# Substitutions in a minibinder against an ImmA/IrrE metallo-endopeptidase

The binder covered a mostly helical surface of its target, an ImmA/IrrE family metallo-endopeptidase from Actinomyces, or possibly one domain of it. A tryptophan and several aliphatic side chains formed a hydrophobic patch there, bordered by arginines and glutamates.

Target sequence: MGTVTDRRIEWMESVAHVAGVTVEYTPTSSLDGFYEHAQRRITINSRLSTVQTVGVLAHELIHALHAHDGPQTEAIEARVDKLAARLLISPAEYAQAERLCGPHAGAIARELELPCWVVQAWQEQAYPMRDASSASRCNDECW

Starting binder, 72 residues: MSEEEAEKERIFKKLAKKALKAMKEVRKKSGDGSSEEAMNKVKRKFRMALISHGFRAELTQALSERIAERLR

Modelled complex:
């Protein structure tokens, strides 16, 4: 319970609390997590790994901070992912991880103990004029 | 890295507590239209403090709005 992933979860729960949002963990059958604006409640699937929980909680916290109510467009969801990544990874942390492991998102994700999609989202906003190809997208190596 | 994250959390909690106290004081003194301006000043000060410690501007704006809404 003293791991870096536990620390991230505790911090994000504190942010939620300050914002008036509760965080609950329960087994769910179909979703990793969701935010219900009317209830000011984030629900996270309790069966997720700790690393997956960090990513999902960050994603739902962004919805909560922006008071999103109900389904959002794909464009907004992509922006939520990018904001979640910025919440979880500082430029200094990213630079150090990249120096240690090289630029491949999977390697950085393992080094930082974050889901691969988080690192990918971080990279997309850091390099917004990337190649038109999406061949570098994360595959089965992601959490 | 873990040390840096713990320091960020400590700073966040301290600033949030200070902001909540200031916003509560603004609401307590509210009686006319000047309370909205005073609240906006507290929100801005909180946002700038967070930004100076590395928090993203868009997230700090959203957070300040949610904190103010909590106080009613």
């Amino acid at each position: 319970m003293g791991t870096v992933t536990d620390r991230r979860i505790e911090w994000m729960e504190s942010v939620a609390h300050v914002a008036g949002v509760t965080v609950e963990y329960t087994p769910t059958s179909s979703l990793d997590g969701f935010y219900e604006h009317a209830q000011r409640r984030i629900t996270i699937n309790s069966r997720l790994s700790t690393v997956q929980t960090v990513g999902v909680l960050a994603h739902e916290l962004i919805h909560a901070l922006h008071a999103h109510d109900g389904p959002q467009t794909e464009a907004i969801e992509a922006r939520v992912d990018k904001l979640a990544a910025r919440l979880l990874i500082s430029p200094a942390e990213y630079a150090q991880a990249e120096r240690l492991c090289g630029p491949h998102a999977g390697a950085i994700a393992r080094e930082l103990e974050l889901p691969c999609w988080v690192v990918q989202a971080w990279q997309e906003q850091a390099y917004p004029m990337r190649d038109a190809s999406s061949a570098s997208r994360c595959n089965d190596e992601c959490w | 890295m873990s040390e840096e994250e713990a320091e960020k959390e400590r700073i966040f909690k301290k600033l949030a507590k200070k902001a909540l106290k200031a916003m509560k004081e603004v609401r307590k003194k509210s009686g006319d239209g000047s309370s909205e301006e005073a609240m906006n000043k507290v929100k801005r000060k909180f946002r700038m403090a967070l930004i100076s410690h590395g928090f993203r501007a868009e997230l700090t704006q959203a957070l300040s709005e949610r904190i103010a809404e909590r106080l009613r």

The binder's first helix lay along target R7, R8, W11, V15 and V18. A binder loop reached target W11 and R86, while the third helix met target H17 to A19, I62, L65, H66, L83 and L87.

All structures and effects here came from prediction, and binding was never measured. Each mutant was built from the baseline, the best design up to that point, and compared with it. Substitutions always refer to the binder.

## R66Y

R66Y was predicted to weaken binding greatly. In the third helix, R66 had rested against target A19 and L65 and hydrogen-bonded to the L65 backbone. The mutant could not be placed reliably, perhaps because a rigid ring could not reproduce arginine's reach to that backbone.

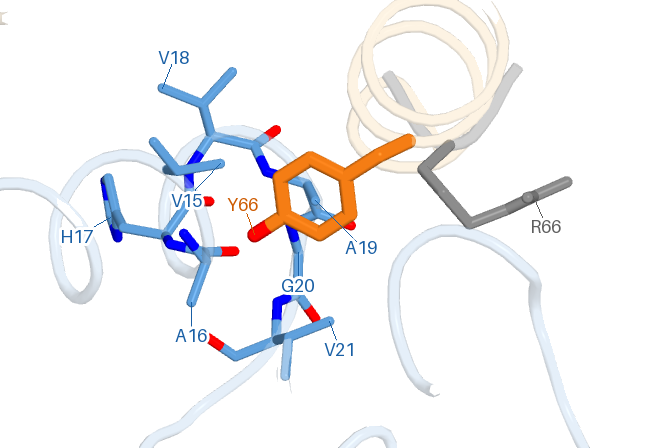
R66Y (old side chain gray, new orange) laid onto the earlier design's pose, with target V15 to V21 in blue. These views use one predicted model apiece and draw its polar contacts as dashes; a bond that most other predictions lack is treated as absent in the text.

## K13A

K13A, in the first helix, came out behind in the prediction. The lysine had only grazed target S14, and the mutant's position on the target was uncertain. So light a contact did not readily explain the loss.

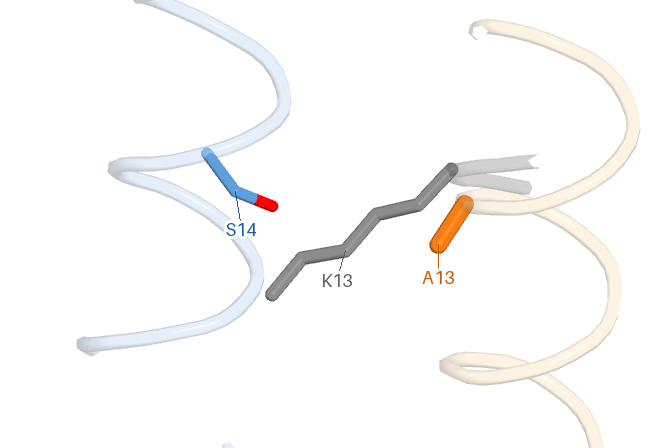
K13A beside target S14.

## A62E+R70Y

The prediction put A62E+R70Y far behind. In the third helix, A62 had sat against target L65 and H66, and R70 had hydrogen-bonded to the backbone of target H17 and V18. No dependable pose emerged. Crowding by glutamate or loss of arginine's hydrogen bonds could each have been responsible.

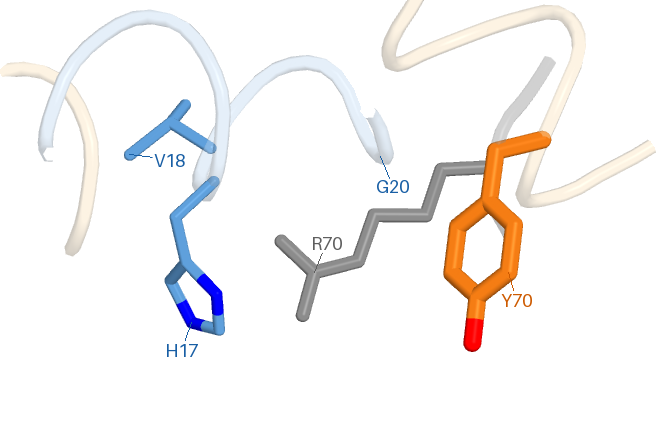
R70Y laid onto the earlier design's pose, near target H17, V18 and G20.

## K13R+A16T

K13R+A16T was predicted to be harmful. These first-helix positions had faced target S14 and V18, respectively, and the mutant's placement was unreliable. Arginine preserved the charge, whereas threonine added a polar, branched group beside a valine, but their effects could not be separated.

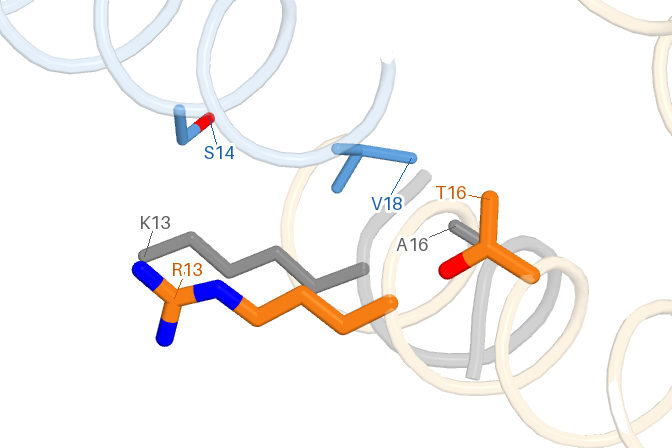
K13R+A16T with target S14 and V18.

## F55Y

F55Y left predicted binding about unchanged. Like phenylalanine, the tyrosine in this loop leaned on target W11, and it added a hydrogen bond to that residue. However, binder E58, L59 and L63 lost contact with target L83, I62 and L65, respectively, possibly offsetting the gain. The baseline kept F55.

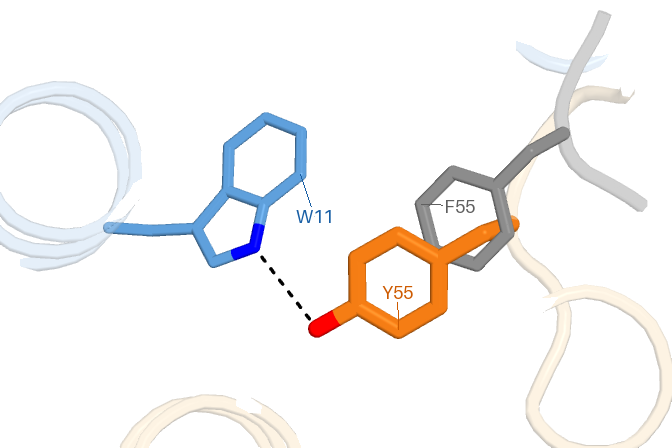
F55Y next to target W11.

## R70K

Binding was predicted to weaken with R70K, and the mutant could not be positioned with confidence. Lysine retained the charge but lacked the broad guanidinium group, which suggested that arginine's hydrogen-bonding geometry mattered at the backbone of target H17 and V18.

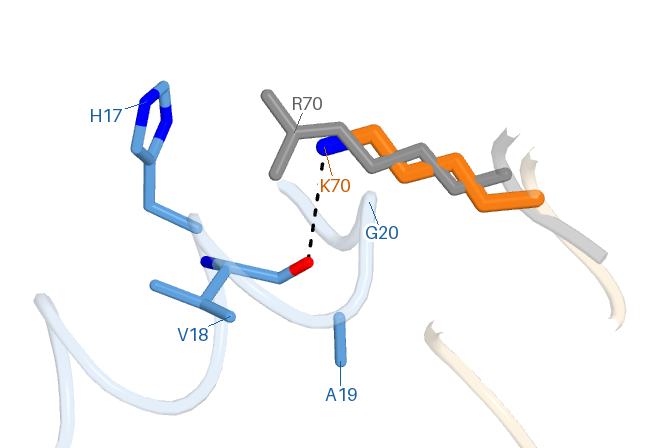
R70K with target H17 to G20.

## R70I

R70I fell far behind in the prediction, again without a trustworthy pose. Isoleucine's side chain could offer the target backbone no hydrogen bond at all. This fitted the milder loss with lysine, which could still donate such bonds.

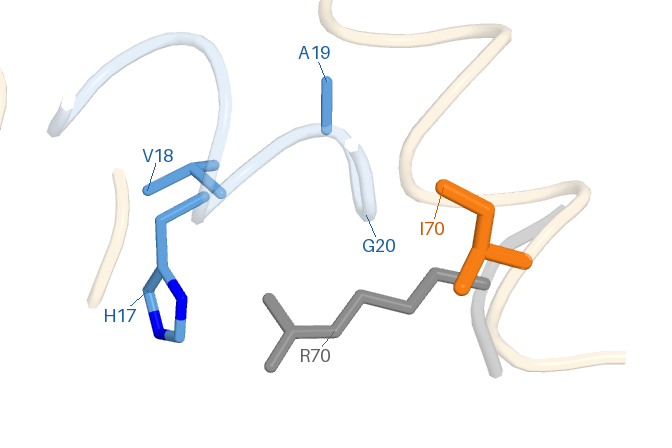
R70I laid onto the earlier design's pose, beside target H17 to G20.

## I67V

I67V was predicted to strengthen binding and became the baseline. The shorter side chain preserved the third helix's hydrophobic contact with target V18. Binder R70 gained contact with target G20, although binder E58 lost its salt bridge to target R79. Removing one carbon may have let this end of the helix settle more comfortably.

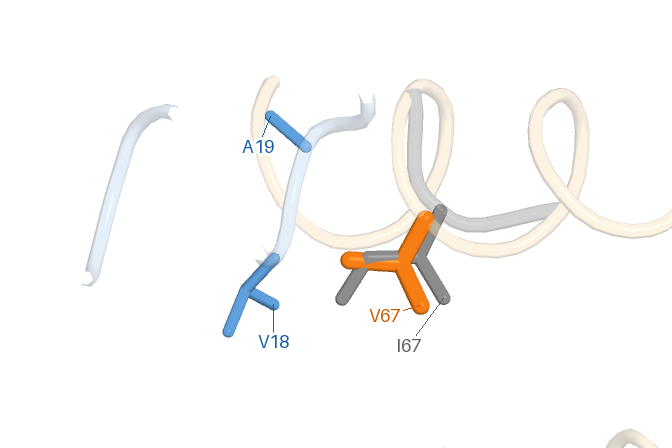
I67V near target V18 and A19.

## M1I+L59F

M1I+L59F made no appreciable difference in the prediction and was not kept. At the binder's N-terminus, isoleucine gave up methionine's contacts with target E93 and L112. In the third helix, F59 retained leucine's contacts with target I62, L83 and L87 and added R86. Binder E5, K8 and E58 lost interactions with target R8, W11 and L83, respectively. The ring seemed to fit, though gains and losses may have cancelled.

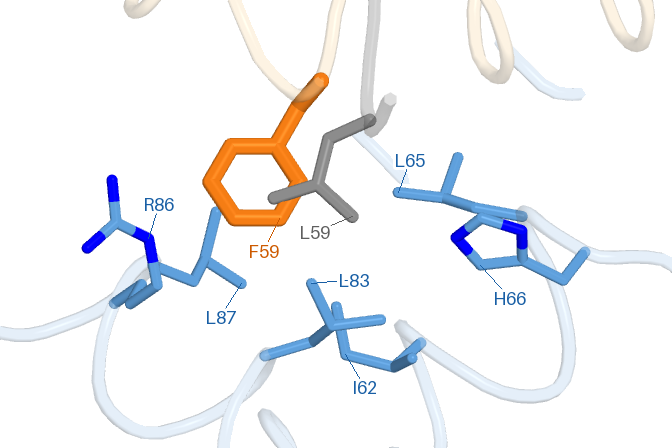
L59F among target I62, L65, H66, L83, R86 and L87.

## F55Y

Made on the baseline carrying V67, F55Y came out far ahead in the prediction and was carried forward. Tyrosine again added a hydrogen bond to the ring contact with target W11. Binder S2 gained a hydrogen bond to the target G2 backbone, and binder E5 and E9 gained contacts with target R7 and E10, respectively. The salt bridge from binder E5 to target R8 disappeared, as did binder L59's contact with target L83.

The third-helix contacts lost in the earlier F55Y mutant were spared here. The benefit of the hydroxyl therefore appeared to depend on the surrounding design.

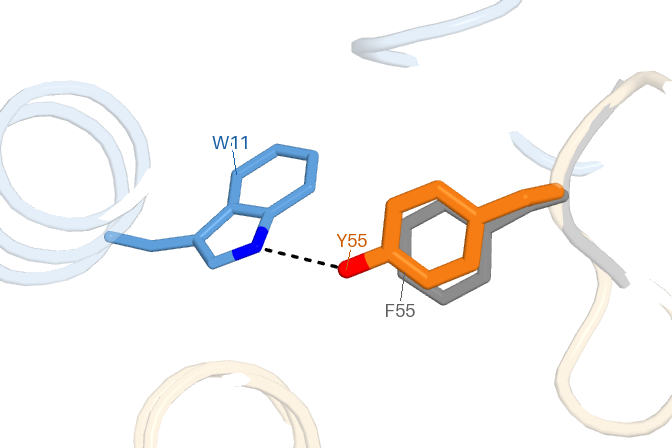
F55Y alongside target W11.

## E5Q+R56L

E5Q+R56L was predicted to be helpful, and both substitutions entered the baseline. In the first helix, E5 had been near the negative target E93. Glutamine removed that pairing and still touched target R7 and R8, though no longer V4. In the loop, R56 had faced the positive target R86, and leucine preserved the contact without the charge. Binder L59 also regained target L83. Reduced repulsion was a plausible explanation, but neither substitution was tested alone.

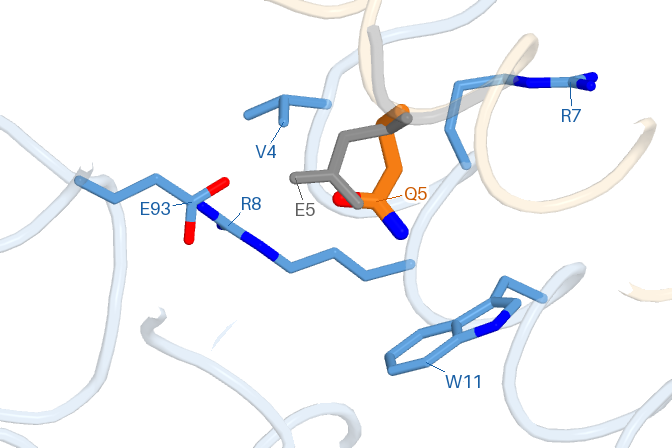
E5Q with target V4, R7, R8, W11 and E93.

## E9I

A large loss of binding was predicted for E9I. Isoleucine still touched target E10 and W11 but could not form glutamate's salt bridge with target R7. Binder S2, Q5 and K13 also lost interactions with target G2, R8 and S14, respectively. The bridge apparently helped anchor the first helix, outweighing any repulsion from target E10.

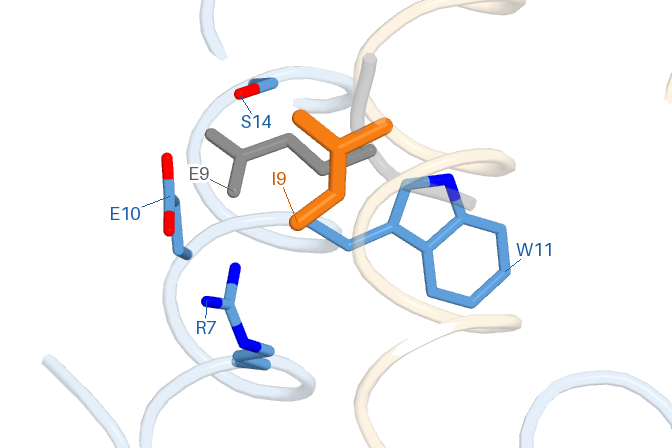
E9I facing target R7, E10, W11 and S14.

## Y55Q+L63F

Y55Q+L63F came out well behind in the prediction, by a large margin. Y55 had supplied a ring and a hydrogen bond to target W11, while third-helix L63 had nestled against target A19 and L65. With the mutant's pose uncertain, either the missing ring at 55 or the added bulk at 63 could have been the cause.

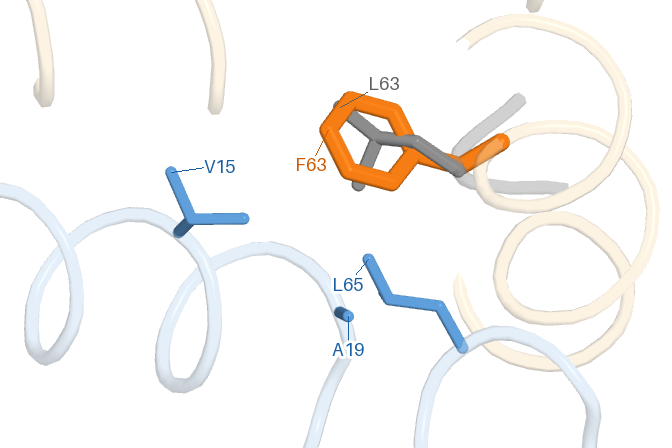
L63F near target V15, A19 and L65.

## G31S

G31S was predicted to be harmless but brought no gain, so the baseline stood. Neither glycine nor serine in this binder loop made lasting contact with the target.

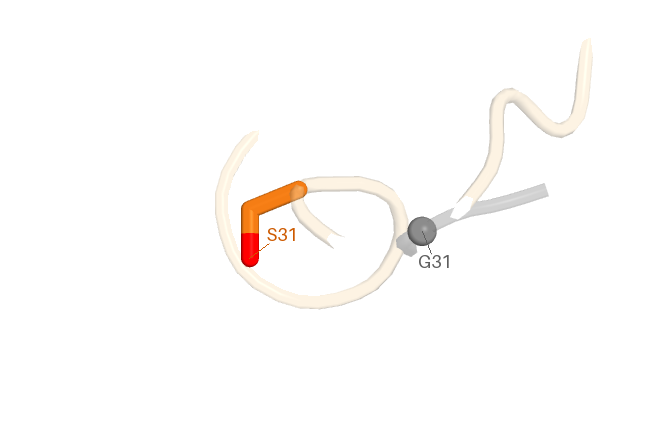
G31S, with the old binder laid onto the new pose and no target residue close enough to draw.

## A16S

A16S was predicted to weaken binding sharply. Serine still touched target V18, but binder S2 lost its hydrogen bond, and binder Q5 traded target R7 and R8 for the backbone of L87. Binder F12 and R66 gained contacts with target W11 and A67, respectively. A hydroxyl probably suited the hydrophobic valine poorly and shifted the first helix, a reading consistent with the earlier mutant containing A16T.

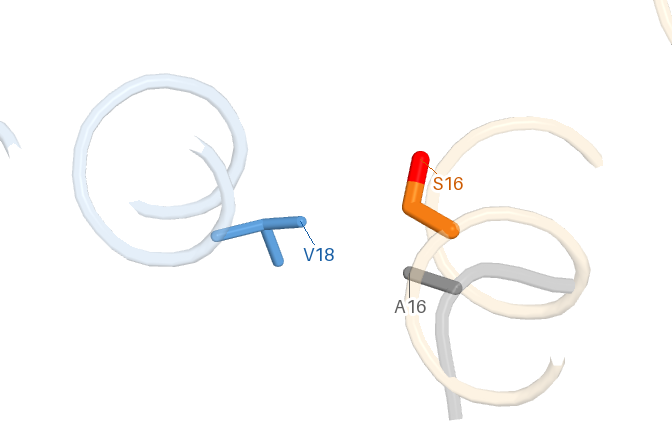
A16S against target V18.

## K8L+E9Y

The prediction placed K8L+E9Y far behind. In the first helix, L8 lost lysine's contact with target W11, while Y9 touched target R8 and W11 but formed no salt bridge to R7. Binder S2 and Q5 lost their interactions too. The missing bridge echoed E9I, although K8L may also have contributed.

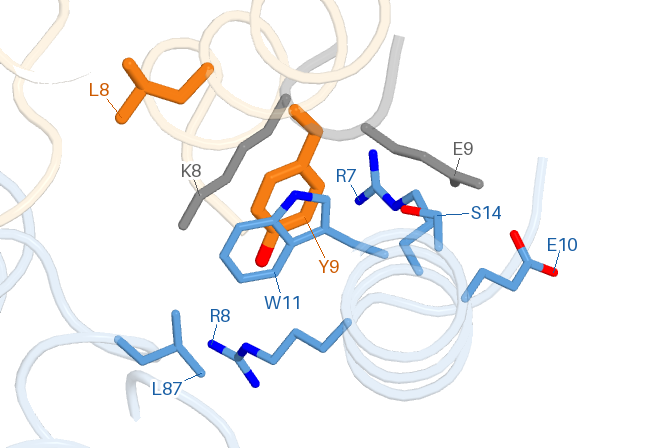
K8L+E9Y with target R7, R8, E10, W11, S14 and L87.

## N40R

With N40R, predicted binding stayed about the same, and the substitution was not retained. This second-helix position had no consistent target contact with either side chain, so the added charge had no evident partner there.

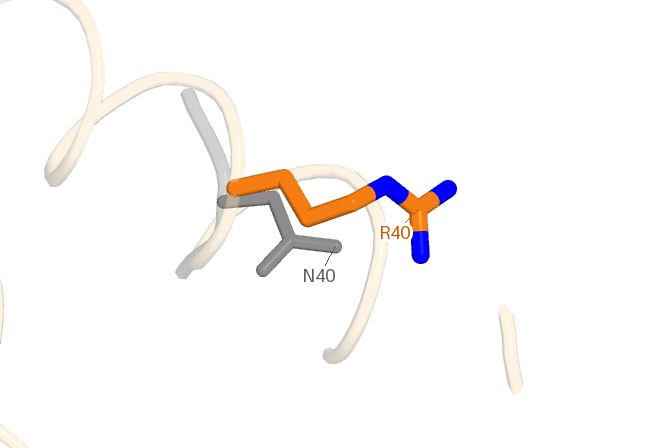
N40R, with no target residue near enough to be drawn.

## The resulting design

The best design carried E5Q+F55Y+R56L+I67V. It came out far ahead of the start in the prediction, with a confidently modelled interface.

Final binder: MSEEQAEKERIFKKLAKKALKAMKEVRKKSGDGSSEEAMNKVKRKFRMALISHGYLAELTQALSERVAERLR

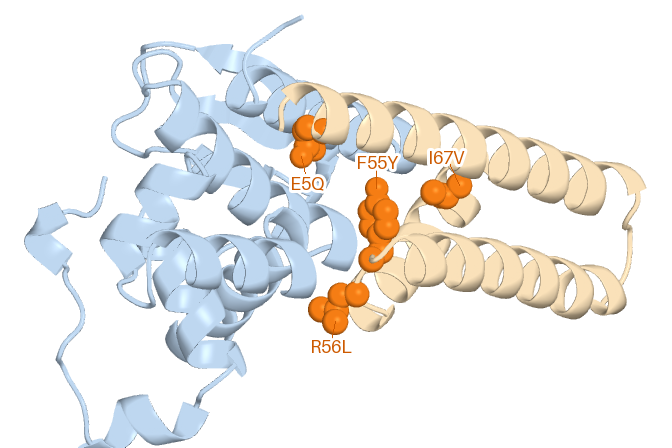
The whole final complex, with the target pale blue, the binder pale orange and side chains that differ from the start as orange spheres.

## What this target wants from a binder

The predictions favored a hydrophobic center with precisely placed polar groups around it. Target V18 was best served by small nonpolar side chains at binder A16 and V67, alongside the untested F12. Binder L59, A62 and L63 covered the patch around target I62, L65 and L87. Target W11 favored tyrosine at binder 55, at least with V67 present.

Around that center, the predictions favored glutamate at binder 9 for target R7, and arginines at binder 66 and 70 for the backbone of target L65, H17 and V18. Neutral Q5 and L56, judged together, suited the positions near target E93 and R86. K13 was worth keeping for reasons that remained unclear.

The predictions argued against putting a hydroxyl at binder 16, removing the acid at 9 or replacing either backbone-binding arginine. Bulkier residues at 62 and 63 were suspect but never tested alone, and substitutions away from the interface, at 31 and 40, offered no predicted benefit.